# A nanobody against single-stranded DNA-binding protein

The binder, a nanobody, covered a patch of single-stranded DNA-binding protein made up of a helix, a strand near the C-terminus and neighbouring loops, where hydrophobic side chains lay among charged ones. Every structure and binding outcome here was computed, not measured.

Target: MSTIKNHVQLIGNVGQKPIITNLENDKKVARLSLATNENYKNNKGEKQTDTNWHSIVAWGKIEGIIEEFVYQGKKIGIAGKLKTRNYESKGGEKQYVTEIIVNEILLLKGNSNK

Starting nanobody: EVQLVESGGGLVQPGGSLRLSCAASGRTDGIFKMGWYRQAPGKGRELVAGIRANGRITGYADSVKGRFTISRDNAKNTLYLQMNSLRPEDTAVYYCAFEKLLDYDDYYKIRDYWGQGTLVTVSS

Structure prediction before any mutation:
Amino acid sequence: MSTIKNHVQLIGNVGQKPIITNLENDKKVARLSLATNENYKNNKGEKQTDTNWHSIVAWGKIEGIIEEFVYQGKKIGIAGKLKTRNYESKGGEKQYVTEIIVNEILLLKGNSNK
Amino acid sequence: EVQLVESGGGLVQPGGSLRLSCAASGRTDGIFKMGWYRQAPGKGRELVAGIRANGRITGYADSVKGRFTISRDNAKNTLYLQMNSLRPEDTAVYYCAFEKLLDYDDYYKIRDYWGQGTLVTVSS
Repeated sequence: MSTIKNHVQLIGNVGQKPIITNLENDKKVARLSLATNENYKNNKGEKQTDTNWHSIVAWGKIEGIIEEFVYQGKKIGIAGKLKTRNYESKGGEKQYVTEIIVNEILLLKGNSNK
Repeated sequence: EVQLVESGGGLVQPGGSLRLSCAASGRTDGIFKMGWYRQAPGKGRELVAGIRANGRITGYADSVKGRFTISRDNAKNTLYLQMNSLRPEDTAVYYCAFEKLLDYDDYYKIRDYWGQGTLVTVSS
């Protein structure tokens, strides 16, 4: 499948502890947030950090790896595809969320592991 | 390298029992998850039972709950599947699989290892 159609690769740090949900037929899903930071200098030469938060969803083998090895703050790499879904808020408004469905994970060592 | 060798398969009558063994050898440090899978003729491979290195059972297929028990012997690096009350539909090639965490300078990588399989035939 062509990666240019829909492909995401990110390296970042996990926010809060991943949430593991048990579903029917022994299926599990893992959900977590991933922060990516990008440092740059603005037009005045001042250092800035651009932080983006990404919603990560994993099934099957990747879910199991997340459940076993991924914790708050851990540095990981992921590859996957964007998927947008909708749901109805408490007020009845349709809401959209874009998630990354992970098909590959890399368990990165922190800055102390050079 | 991890090498897995299954044993204990064979021909058994319905209602009978078999105990499968999977002996792991080689570089077994970093193994964190193990499981039994099976593939019946004309069907895909399915997970039968799983267990983590810490001994926590991750689950059983619905079709085998109450009849099969996964266990391990940490000292011998051996995984077991006790199969009781066998039925003809349990006929399949049974495979063990181990997942290992590989330690690199900057990251960890997960690698799967599979045995060659052992045939279980349940027939009168």

Numbering is sequential along each chain, without an antibody scheme. At each step a script mutated the parent, the best design so far. Mutations are always the binder's, and were discarded unless described as kept.

## Leu101Val and Tyr104Thr

In CDR3, Leu101 rested against the target's Phe69, and Tyr104 made a backbone hydrogen bond to the target's Lys109. The mutations presumably made the binder inferior to the parent. No reliable complex emerged; shorter valine may have struggled to reach Phe69.

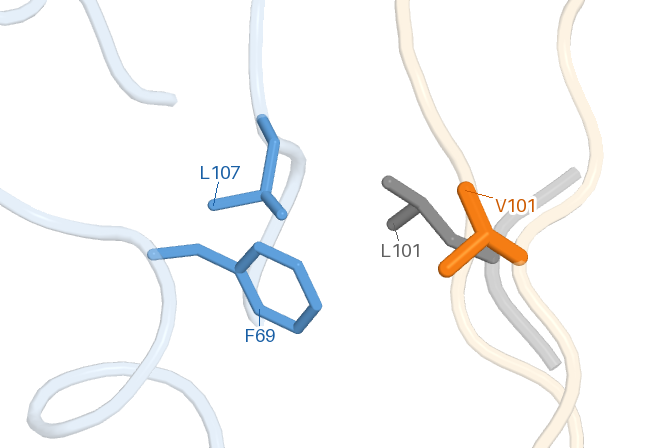
Leu101Val near the target's Phe69 and Leu107, with the old side chain gray, the new one orange and target residues blue. In every panel, a dashed line is a polar contact in that particular model; a bond that most other predictions lack is treated as absent in the text.

## Asp103Glu, Tyr104Asp and Tyr107Glu

Asp103 and Tyr104 engaged the target's Lys109, by salt bridge and backbone hydrogen bond respectively, while Tyr107 covered its Leu106 and Leu108. Predicted binding came out weaker than the parent's. The pose was uncertain, and a carboxylate probably suited those leucines poorly.

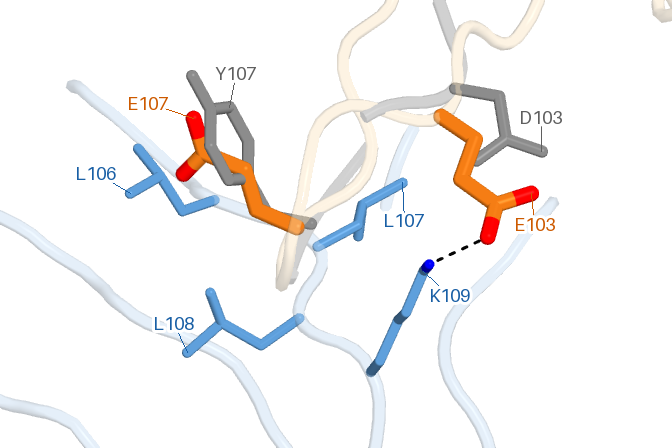
Tyr107Glu and Asp103Glu beside target residues Leu106 to Lys109.

## Arg56Leu and Tyr107Phe

Arg56 in CDR2 had no lasting contact, while Tyr107 lay on the target's Leu106 and Leu108. In simulations, the variant bound about as favorably as the parent. Leu56 stayed unengaged and Phe107 retained both leucine contacts, suggesting that the hydroxyl was dispensable.

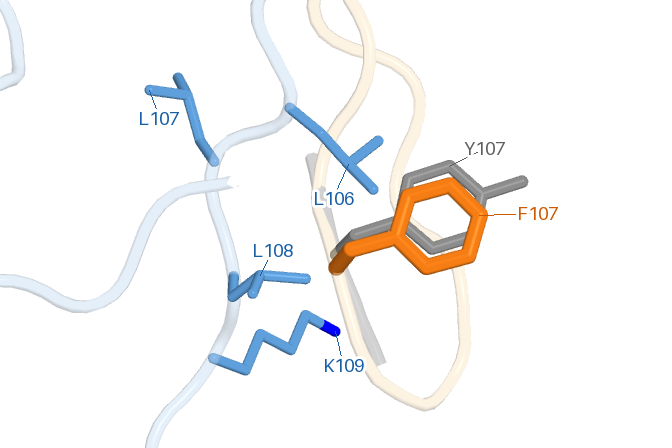
Tyr107Phe beside target residues Leu106 to Lys109.

## Phe32Trp and Lys33Arg

In CDR1, Phe32 touched the target's Glu68 and Phe69, while Lys33 had no steady partner. The predicted effect was stronger binding, and both mutations were kept. Trp32 additionally reached the target's Gly64 and Ile65, and Arg33 hydrogen-bonded to the backbone of its Lys61. Binder Lys65 also gained a salt bridge with target Asp26. The broader ring and longer side chain may both have improved the hold on the helix.

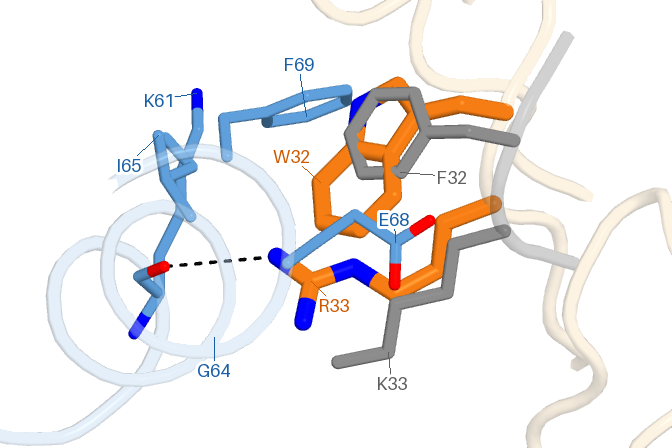
Phe32Trp and Lys33Arg against the target's Lys61, Gly64, Ile65, Glu68 and Phe69.

## Asp105Gly and Ile110Val

Asp105 only grazed the target's Lys109, and Ile110 leaned on its Ile65. The pair was a large improvement for predicted binding and was kept. Gly105 took over from Tyr104 in making a backbone hydrogen bond to target Lys109, and Val110 still met Ile65. Binder Tyr37 now touched target Lys61, and binder Lys109 touched target Glu104. Glycine's flexibility may have let CDR3 settle better, although neither mutation was tested alone.

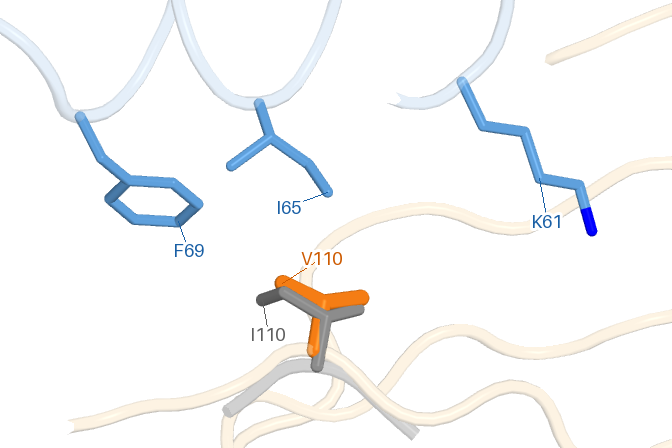
Ile110Val near the target's Lys61, Ile65 and Phe69.

## Trp32Phe, Arg33Tyr and Val110Ile

On the target's helix, Trp32 covered Ile65, Glu68 and Phe69, Arg33 bonded to the Lys61 backbone, and Val110 touched Ile65. The variant was predicted to bind far less tightly than the parent. It could not be placed reliably, perhaps because several helix contacts were disturbed together.

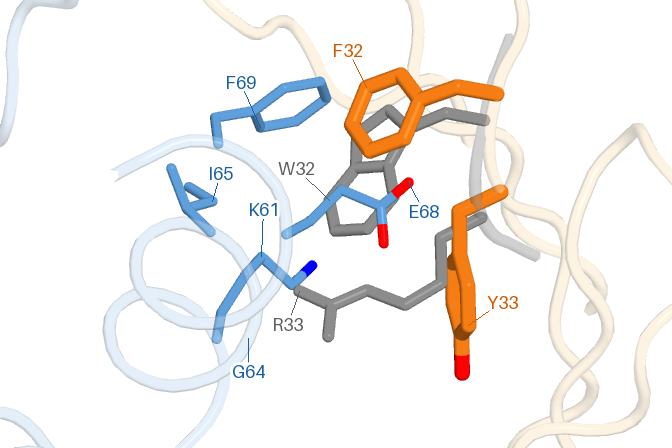
Trp32Phe and Arg33Tyr beside the target's Lys61, Gly64, Ile65, Glu68 and Phe69.

## Arg52Gly and Asp112Trp

Arg52 formed a salt bridge with the target's Glu68, and Asp112 with its Lys61. These mutations presumably left the binder far inferior to the parent. No dependable pose remained, plausibly because neither replacement could supply the missing charge.

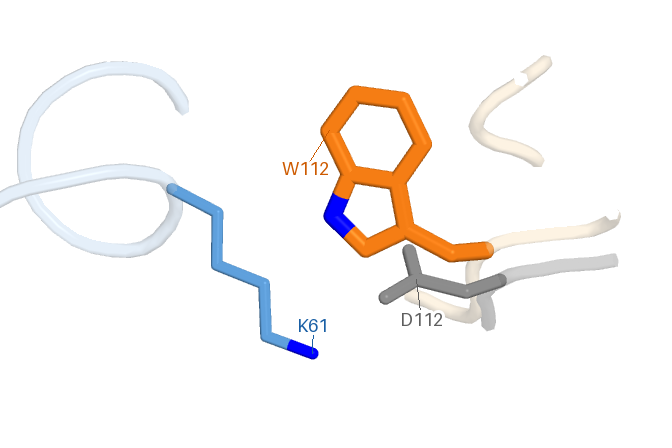
Asp112Trp next to the target's Lys61.

## Gly59Ala and Tyr107Pro

Gly59 in CDR2 brushed the target's Asp26, and Tyr107 covered its Leu106 and Leu108. Computed binding came out much weaker than the parent's. The complex was poorly defined; proline removes the aromatic ring and may also have distorted the loop.

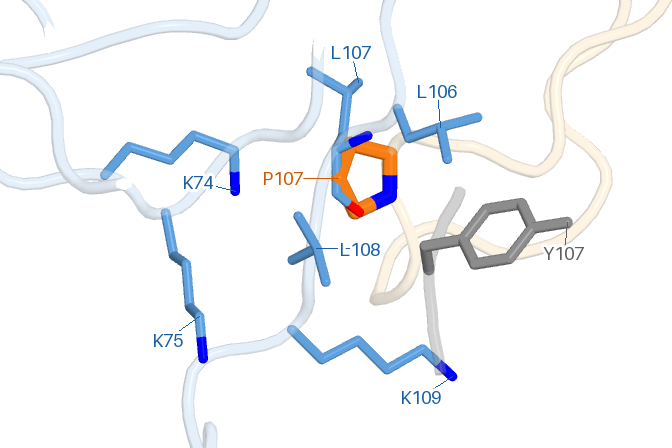
Tyr107Pro, laid onto the earlier design's pose, near the target's Lys74, Lys75 and Leu106 to Lys109.

## Gly59Ser, Asp106Glu and Tyr107Arg

Gly59 skimmed the target's Asp26, Asp106 shared a backbone hydrogen bond with its Lys109, and Tyr107 covered its leucine pair. In simulations, the variant bound far less favorably than the parent. No convincing pose appeared, possibly because arginine brought charge to a hydrophobic spot.

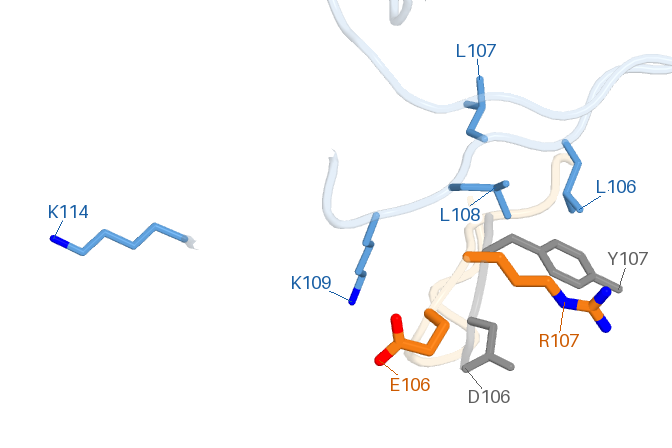
Tyr107Arg and Asp106Glu near the target's Leu106 to Lys109 and Lys114.

## Tyr107Ile and Asp112Leu

Tyr107 lay across the target's Leu106 and Leu108, while Asp112 paired with its Lys61. The predicted effect was much weaker binding. Placement was uncertain: leucine could not form the salt bridge, and branched isoleucine may have been a poor substitute for a flat ring.

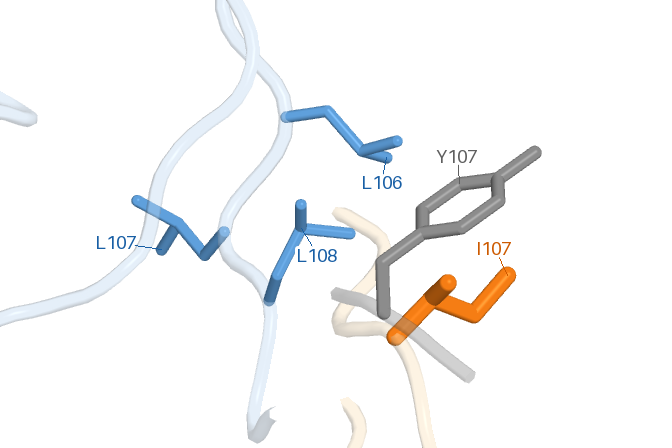
Tyr107Ile beside the target's Leu106, Leu107 and Leu108.

## Gly59Phe, Leu102Arg and Arg111Asp

Gly59 made slight contact with the target's Asp26, while Leu102 and Arg111 had no steady partners. The trio was an improvement for predicted binding and was kept. Phe59 settled against Asp26, while Arg102 and Asp111 remained unengaged. Binder Tyr37, Asp62 and Lys109 lost packing against target Lys61, Asn25 and Glu104, respectively. The ring's added surface may have helped, but so might the altered CDR3 charges.

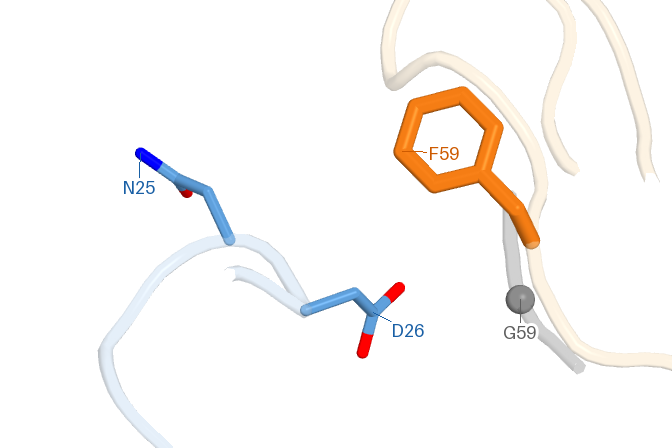
Gly59Phe beside the target's Asn25 and Asp26.

## Trp32Phe and Lys109Arg

Trp32 covered the target's Ile65, Glu68 and Phe69, while binder Lys109 formed a salt bridge with target Glu104 and touched target Leu106. The variant was predicted to bind less tightly than the parent. Phe32 retained its partners, but Arg109 held only Leu106, so the lost salt bridge may have contributed.

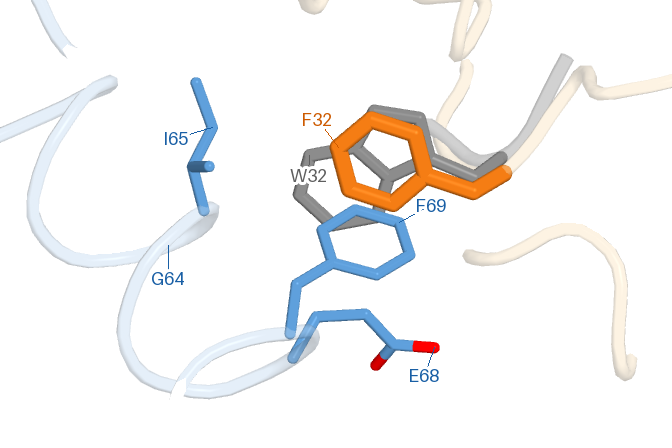
Trp32Phe against the target's Gly64, Ile65, Glu68 and Phe69.

## Trp32Phe and Arg102Glu

Trp32 spanned the target's Ile65, Glu68 and Phe69, whereas Arg102 touched nothing consistently. The pair presumably made the binder inferior to the parent. Phe32 reached only Phe69, and Glu102 found no partner. Together with the previous step, this suggested a preference for the larger ring, without isolating it.

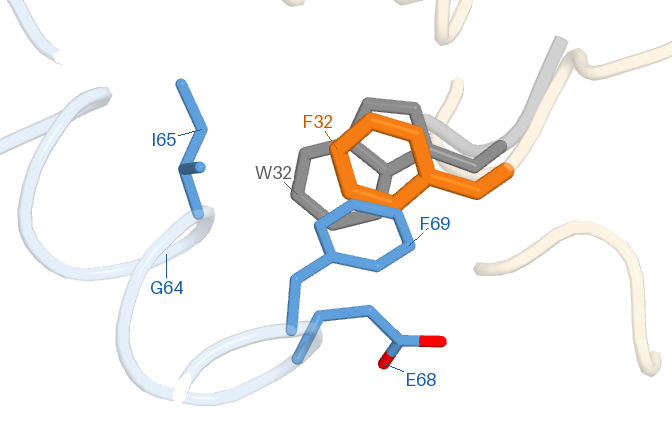
Trp32Phe near the target's Gly64, Ile65, Glu68 and Phe69.

## Arg33Thr, Glu99Tyr and Leu101Phe

Arg33 bonded to the backbone of the target's Lys61, Glu99 grazed that lysine, and Leu101 touched the target's Phe69. Predicted binding came out far weaker than the parent's. Thr33 lost contact, although Tyr99 lay against Lys61 and Phe101 reached both Phe69 and target Leu107. The extra packing apparently could not offset losing the hydrogen bond or the negative charge near Lys61.

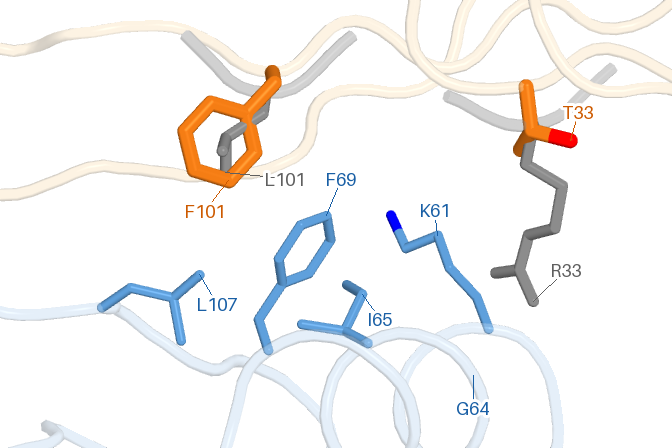
Leu101Phe and Arg33Thr near the target's Lys61, Gly64, Ile65, Phe69 and Leu107.

## Arg33Asp and Tyr108Val

Arg33 bonded to the target's Lys61 backbone. Tyr108 paired backbones with the target's Leu107 and rested against that leucine and target Lys109. In simulations, the variant bound much less favorably than the parent. No trustworthy pose emerged; aspartate cannot donate arginine's hydrogen bond, and valine probably covered less of the strand.

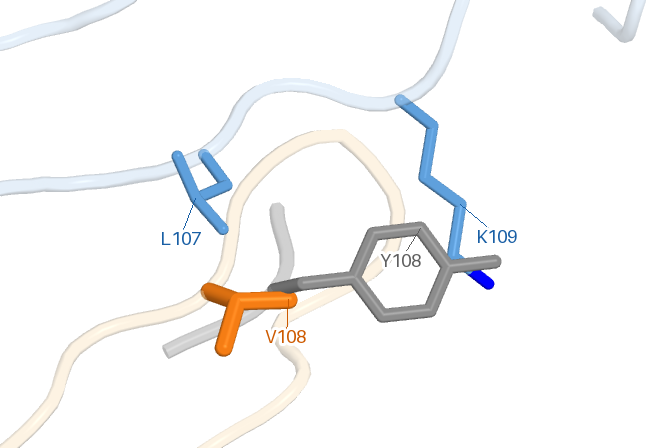
Tyr108Val beside the target's Leu107 and Lys109.

## Leu101Phe and Asp103Trp

Leu101 touched the target's Phe69, and Asp103 formed a salt bridge with its Lys109. The predicted effect was far weaker binding. The pose was unresolved. Phe101 had been accommodated in an earlier complex, which pointed tentatively to the loss of Asp103.

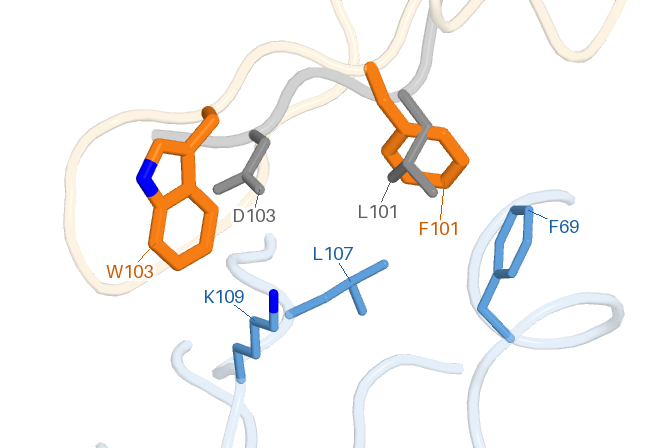
Leu101Phe and Asp103Trp near the target's Phe69, Leu107 and Lys109.

## Tyr108Pro and Val110Ile

Tyr108 lay against the target's Leu107 and Lys109, pairing backbones with the former, and Val110 touched its Ile65. The pair was a major setback for predicted binding. No firm pose was found, perhaps because proline lacks the amide hydrogen used in strand pairing.

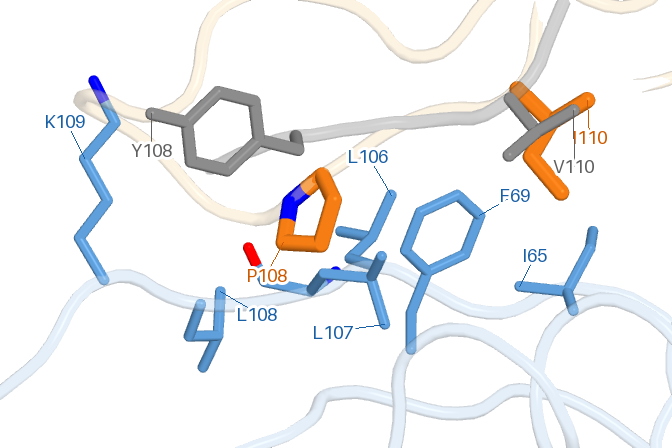
Tyr108Pro and Val110Ile, laid onto the earlier design's pose, near the target's Ile65, Phe69 and Leu106 to Lys109.

## The resulting design

The best design carried Phe32Trp, Lys33Arg, Gly59Phe, Leu102Arg, Asp105Gly, Ile110Val and Arg111Asp. It was predicted to bind far better than the start, with moderate confidence in its interface.

Final nanobody: EVQLVESGGGLVQPGGSLRLSCAASGRTDGIWRMGWYRQAPGKGRELVAGIRANGRITFYADSVKGRFTISRDNAKNTLYLQMNSLRPEDTAVYYCAFEKLRDYGDYYKVDDYWGQGTLVTVSS

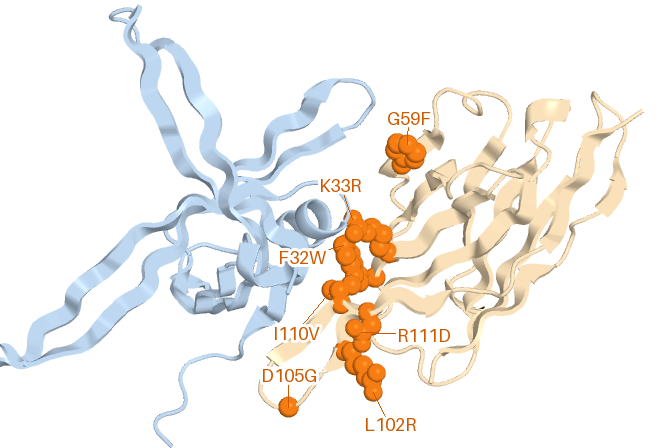
The whole final complex, target pale blue and binder pale orange, with side chains that differ from the start as orange spheres.

## What the predictions favored

Against the target's helix, the predictions favored hydrophobic cover of Ile65 and Phe69 by binder Trp32, Leu101 and Val110, with Arg33 reaching the target's Lys61 backbone. Along the strand, they favored aromatic rings at binder positions 107 (tyrosine or phenylalanine) and 108, over target Leu106 to Leu108, and backbone hydrogen bonds from binder Gly105, Asp106 and Tyr108.

Complementary charges surrounded this core. Binder Asp103 and Asp112 met target Lys109 and Lys61, while binder Arg52, Lys65 and Lys109 met target Glu68, Asp26 and Glu104. Binder Phe59 added cover at Asp26.

Since mutations came in groups, individual preferences remained inferences. The changes to avoid appeared to be charge at binder position 107, proline or branched aliphatic residues at 107 or 108, replacement of Arg33, a smaller ring at 32, and removal of salt bridges.